# Reading a nanobody interface on a bacterial hemerythrin

The target was a bacterial hemerythrin HHE cation-binding protein, possibly a single domain of it. The binder was a 112-residue nanobody.

Target sequence: MTTITDIMAESHAGCDELLARAENLAAGEDWRNLTEVFDAFVVATEKHFSNEENILFPKTEGILPPGGPVEVMKFEHRQMRDLIANLREQLSEQDQTGFLGEIETLLILMQQHNMKEEQILYPMLDQILSDEVDPLVQQMDLT

Starting nanobody: EVQLVESGGGLVQAGGSLRLSCVASGITFGLNAVAWYRQPPGNERDWVATIVGGTTAYADSVKGRFTVSRDNAKNTLYLQMNSLEPEDTATYYCWDYKNMIWGQGTLVTVSS

In silico complex, binder last:
Amino acid sequence: MTTITDIMAESHAGCDELLARAENLAAGEDWRNLTEVFDAFVVATEKHFSNEENILFPKTEGILPPGGPVEVMKFEHRQMRDLIANLREQLSEQDQTGFLGEIETLLILMQQHNMKEEQILYPMLDQILSDEVDPLVQQMDLT
Amino acid sequence: EVQLVESGGGLVQAGGSLRLSCVASGITFGLNAVAWYRQPPGNERDWVATIVGGTTAYADSVKGRFTVSRDNAKNTLYLQMNSLEPEDTATYYCWDYKNMIWGQGTLVTVSS
Repeated sequence: MTTITDIMAESHAGCDELLARAENLAAGEDWRNLTEVFDAFVVATEKHFSNEENILFPKTEGILPPGGPVEVMKFEHRQMRDLIANLREQLSEQDQTGFLGEIETLLILMQQHNMKEEQILYPMLDQILSDEVDPLVQQMDLT
Repeated sequence: EVQLVESGGGLVQAGGSLRLSCVASGITFGLNAVAWYRQPPGNERDWVATIVGGTTAYADSVKGRFTVSRDNAKNTLYLQMNSLEPEDTATYYCWDYKNMIWGQGTLVTVSS
């Protein structure tokens, strides 16, 4: 049975792989391939954040009390977007030291963020949205 | 039997402090999402603060004055309330997102 947890964790793994590849390419000063991989990472991550913010999280309205863990995740999305903006600037300047320092911060934040979603938030959503999983997966266009 | 029991409410003067507790039985808080809400007299229940894992978030109206924390050894959620104002007067409720249950509430009255 497909769950929100399984589908979204697979999306996390895809984003994590791209970020790890970007870190390796920056360490080797492969700026051309870094640009391509980083662009792919940004596209995948923004699609993931937007699916959550625009499709998945709004489904909790009327079921869960307003606020709570969704607000925590949205706040962390804003933090990660800010880090990504810094990384893009550093990439354009080919600032290896700045990029490697900032990407390490982003890796840690994403790992902590993804763990909270996979272990806490997504299982909660699977419990409360169990009848809606298939339509939600189609709407998020993750298959 | 699964229960959340709030305590620590009472009458306090504006500018004062209180610490609320929410003790869980029949479940373990662990790293689960748990939160404080409050219901002012004659109004709806409003979000106050949430803890998810080790991350905390606050409503704007309480940011900088209230602190949420969790002691997993005691299976207890806390809300430290400082610089209390009359508009903080409400019944405060603990909510556990995993089991979707409310506590019974504890009344906080802030006098001017």

The starting design sat on a proline- and glycine-rich target loop, L64 to G68, and on neighboring helical residues, including P69, V72, K116, I120 and M124. Numbering is sequential along each chain, with no antibody scheme applied. Every structure here was predicted, and every outcome reflects a model's rating of the interface rather than a measurement.

## 1. T50->I/T55->I

In CDR2, T50 rested on the target's G68 and P69, while T55 touched its V72 and hydrogen-bonded to its K116. The mutant ranked far worse than the start, with no reliable placement on the target. Isoleucine is larger and lacks threonine's hydroxyl, but neither replacement could be blamed individually.

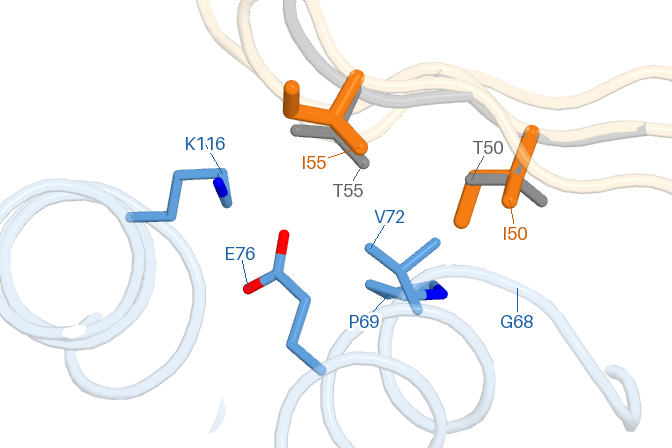
T50->I/T55->I overlaid on the earlier pose near target G68, P69, V72 and K116, with old side chains gray, new ones orange and target residues blue. Only one of the repeated predictions is pictured each time, with dashes for its possible hydrogen bonds; the text follows the consensus of the predictions, so the two can differ.

## 2. T55->S

This time only T55, beside the target's V72 and K116, changed. The mutant ranked better and became the current lead. Serine kept the hydrogen bond to K116 and added one to the target's E76. Shedding a methyl group may have let the hydroxyl reach both charged partners.

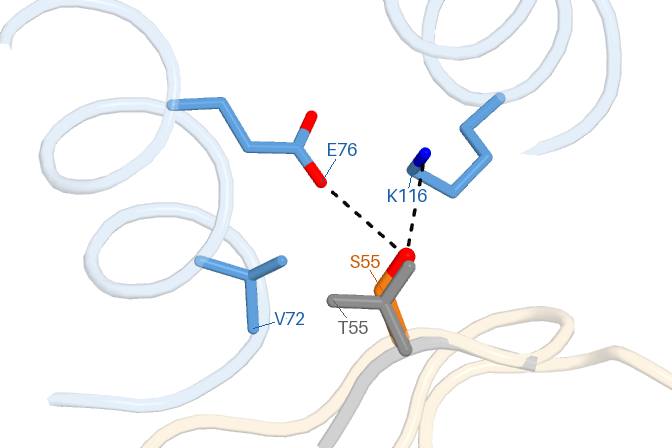
T55->S beside target V72, E76 and K116.

## 3. Y97->S

Y97 in CDR3 lay against the target's L64, G68, P69 and M124 and hydrogen-bonded to its P65 backbone. With serine, the design ranked worse. The short side chain only grazed M124, probably leaving bare a patch that the ring had covered.

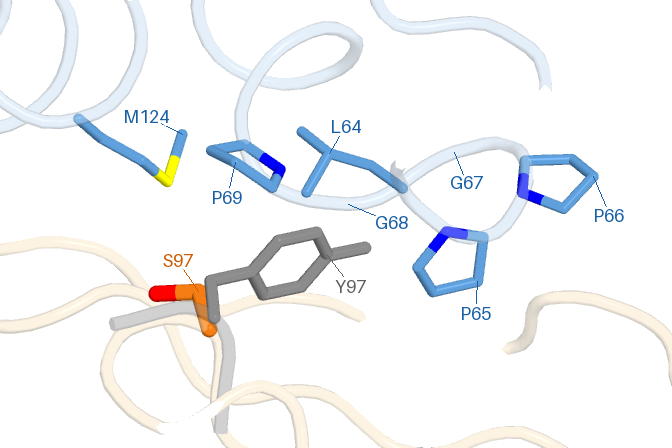
Y97->S with the target's L64–P69 stretch and M124.

## 4. L31->I

L31 in CDR1 only brushed the target's I120. Its replacement ranked about the same as the current lead and was not kept. Isoleucine made fuller contact with I120, apparently to little effect.

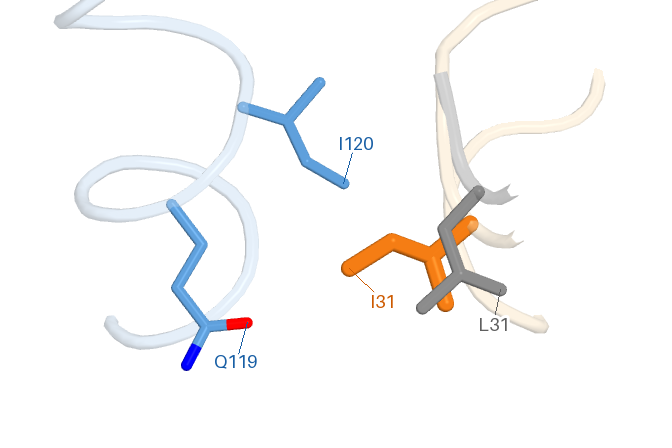
L31->I near target Q119 and I120.

## 5. A57->L

A57 in CDR2 touched the target's E71 and V72. Leucine ranked better, making this mutant the current lead. It kept both contacts and reached the target's F75. The added hydrophobic contact likely outweighed the loss of hydrogen bonds from binder Y37 and Y97 to the target's P65 backbone.

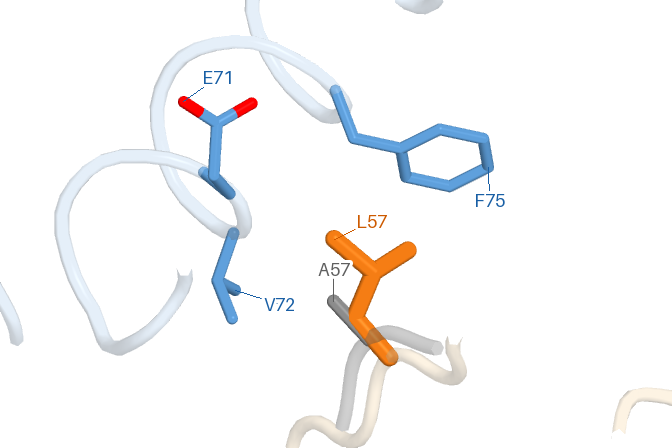
A57->L beside target E71, V72 and F75.

## 6. L57->M

L57 now leaned on the target's E71, V72 and F75. Methionine ranked worse. It touched the same residues, so the contacts did not explain the drop, though leucine's branched, less flexible shape may have fitted more snugly.

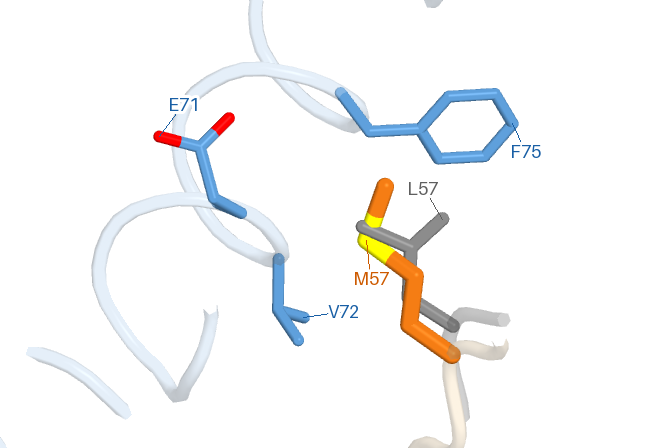
L57->M beside target E71, V72 and F75.

## 7. V52->H/G53->Y

In CDR2, V52 contacted the target's P69, V72 and I120, while G53 skimmed its K116 and I120. The pair of replacements ranked far worse. H52 touched the target's I120 and P123 and hydrogen-bonded to the I120 backbone, but left P69 and V72. Y53 hardly reached the target's Q119. Adding two rings may have crowded CDR2.

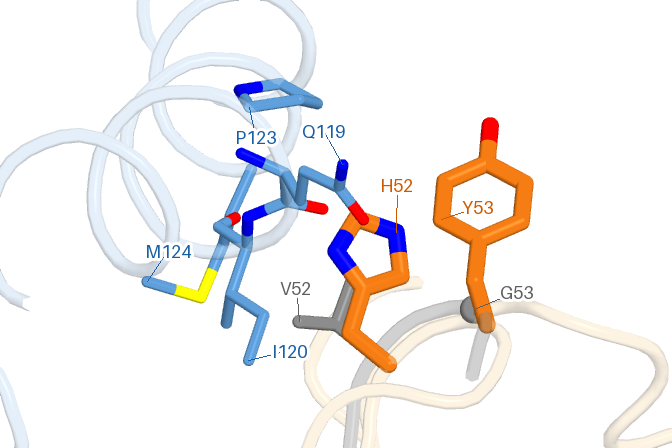
V52->H/G53->Y near target Q119, I120, P123 and M124, with the old binder overlaid on the new pose.

## 8. A33->N/S55->G

A33 in CDR1 sat on the target's P69, and S55 hydrogen-bonded to its E76 and K116. This mutant ranked far worse. The nanobody shifted, with N33 bonding to the target's Q127, G55 forming neither of serine's bonds, and binder Y37 and T50 losing their hydrogen bonds to the target loop. Either replacement could have been responsible.

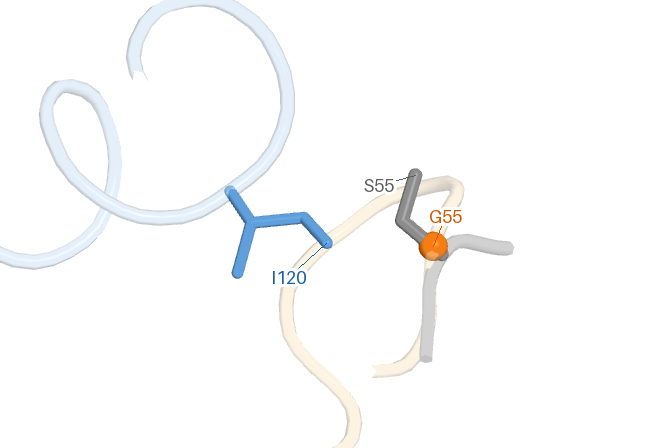
S55->G near target I120, with the old binder overlaid on the new pose.

## 9. L31->W/Y97->N

L31 lay at the edge of the target's I120, while Y97 covered its L64, G68 and P69 and bonded to the G68 backbone. The ranking hardly moved, and the current lead stayed. W31 remained peripheral, and N97 touched only P69. Binder W47 and T50 gained hydrogen bonds to the target's G67 backbone, perhaps offsetting the missing ring in a way not seen with serine.

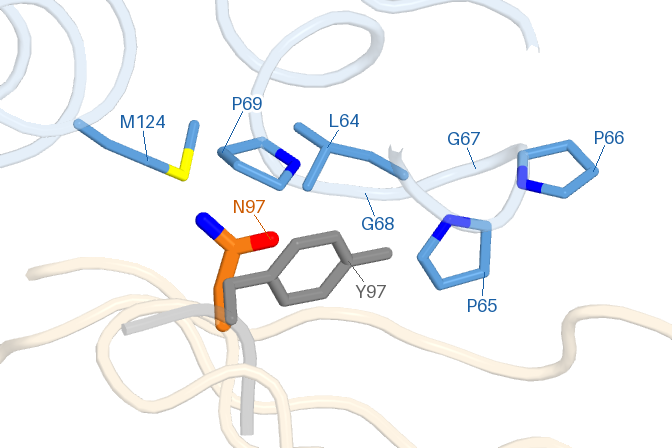
Y97->N with the target's L64–P69 stretch and M124.

## 10. L31->D/M100->Q

Both old residues made only glancing contacts, L31 with the target's I120 and M100, in CDR3, with its I63, L64 and I128. The mutant ranked far better and took over as the current lead.

The pose shifted. Q100 settled against the target's I63, and D31 just reached its Q127. Binder A33 moved from the target's P69 to M124 and gained a backbone hydrogen bond to Q127. Polar side chains at these edge positions may have favored the new seating, but neither replacement was tested alone.

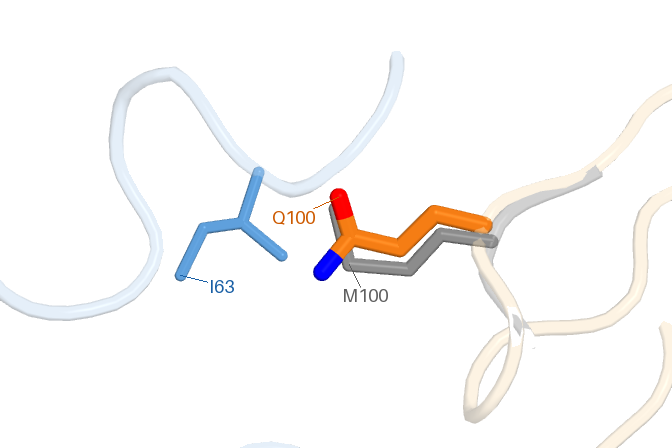
M100->Q beside target I63, with the old binder overlaid on the new pose.

## 11. L57->D

In the shifted pose, L57 nestled among the target's P69, V72, K116 and I120. Aspartate ranked far worse. It retained only the I120 contact, and binder Y37 lost its bond to the target's P66 backbone. A short, charged side chain probably suited this largely nonpolar patch poorly, even with a lysine nearby.

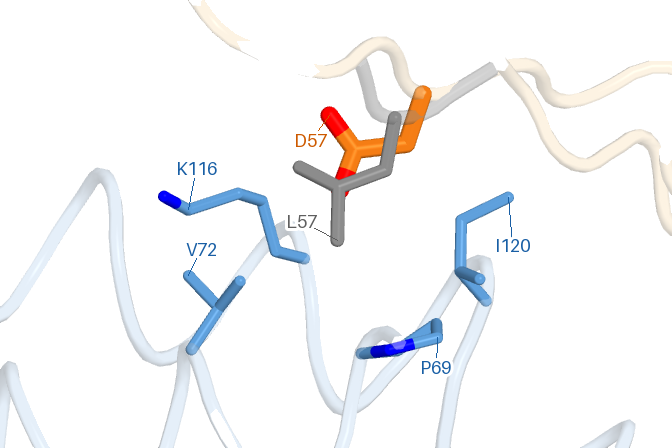
L57->D with target P69, V72, K116 and I120.

## 12. V52->G

V52 now rested on the target's I120 alone. Glycine ranked about level with the current lead and was not carried forward. It made little contact, but binder N32 and the S55 backbone gained hydrogen bonds to the target's Q127 and Q119, respectively. Those may have compensated for the lost packing and for binder A33 losing its bond to Q127.

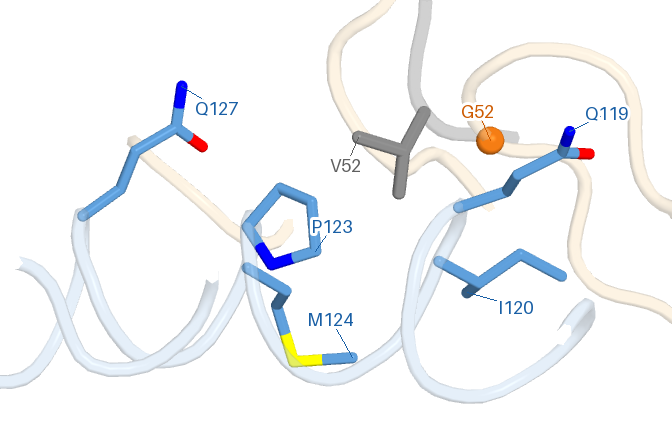
V52->G near target Q119, I120, P123, M124 and Q127.

## 13. A33->K

A33 pressed against the target's M124, with its backbone bonded to the target's Q127. Lysine ranked far worse, and the model found no convincing pose. A long, charged side chain likely could not fit where a methyl group had met a hydrophobic surface.

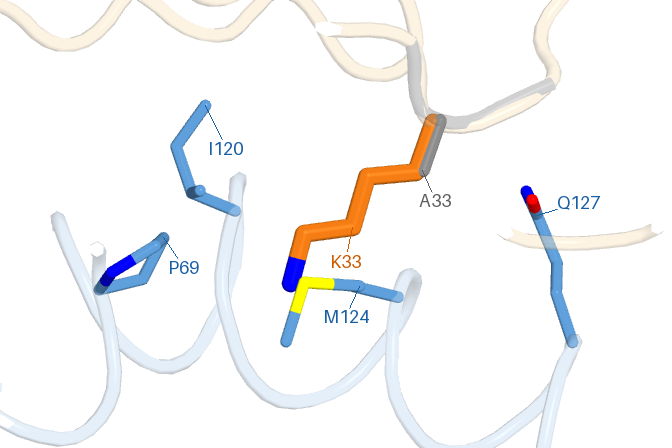
A33->K overlaid on the earlier pose near target P69, I120, M124 and Q127.

## 14. T50->H

T50 touched the target's P69. With histidine there, the design ranked far worse. The ring also reached the target's I120 and M124, but binder S55 lost its hydrogen bond to the target's Q119. Despite the extra contacts, the bulk may have disturbed how CDR2 sat.

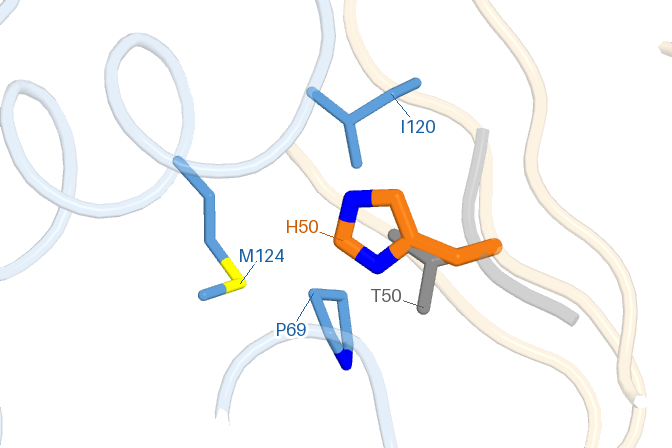
T50->H with target P69, I120 and M124.

## 15. N32->D

N32 in CDR1 lightly touched the target's Q127. The mutant ranked much the same and was not kept. Aspartate stayed just as peripheral, which may explain why its charge mattered little, although binder Y37 lost its bond to the target's P66 backbone.

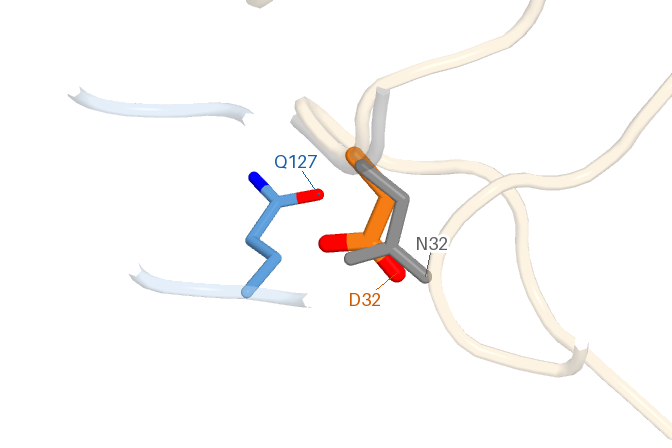
N32->D near target Q127.

## What this target wants from a binder

The best design was mutant 10, carrying L31->D/T55->S/A57->L/M100->Q. It ranked far better than the start and had a confidently predicted interface.

Final nanobody: EVQLVESGGGLVQAGGSLRLSCVASGITFGDNAVAWYRQPPGNERDWVATIVGGSTLYADSVKGRFTVSRDNAKNTLYLQMNSLEPEDTATYYCWDYKNQIWGQGTLVTVSS

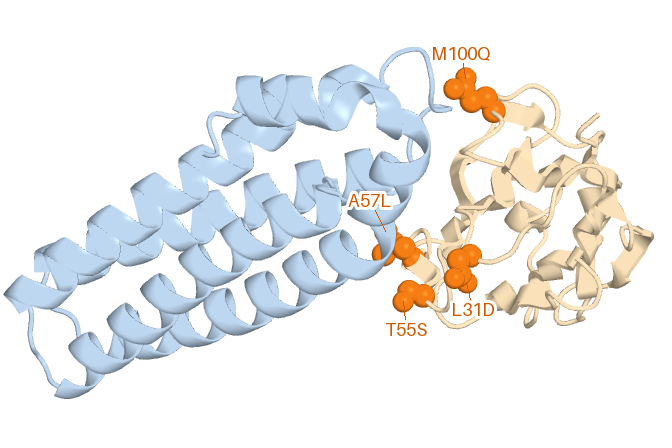
The final complex, with the target pale blue, the binder pale orange and side chains that differ from the start as orange spheres.

The predictions favored aromatic cover for the target loop and the helix beside it. Binder Y37, W95 and W102 surrounded the target's P65, and binder W47 lay over its G68, P69 and V72, though none of these was varied. Binder Y97 covered the target's L64 and M124. Serine there ranked worse, while asparagine was tolerated in a double mutant.

In CDR2, the model preferred leucine at 57, facing the target's P69, V72, K116 and I120, over alanine, methionine or aspartate. It favored serine at 55, which ended up hydrogen-bonding to the target's Q119. At the edges it favored polar D31 and Q100 as a pair, while binder position 32 accepted asparagine or aspartate.

The predictions argued against charge at 57 and against added bulk at binder positions 33, 50 and 52. Every mutant that enlarged one of those three ranked far worse, although the enlargement at 52 came only with a second replacement. Alanine at 33, threonine at 50 and valine or glycine at 52 were the favored choices.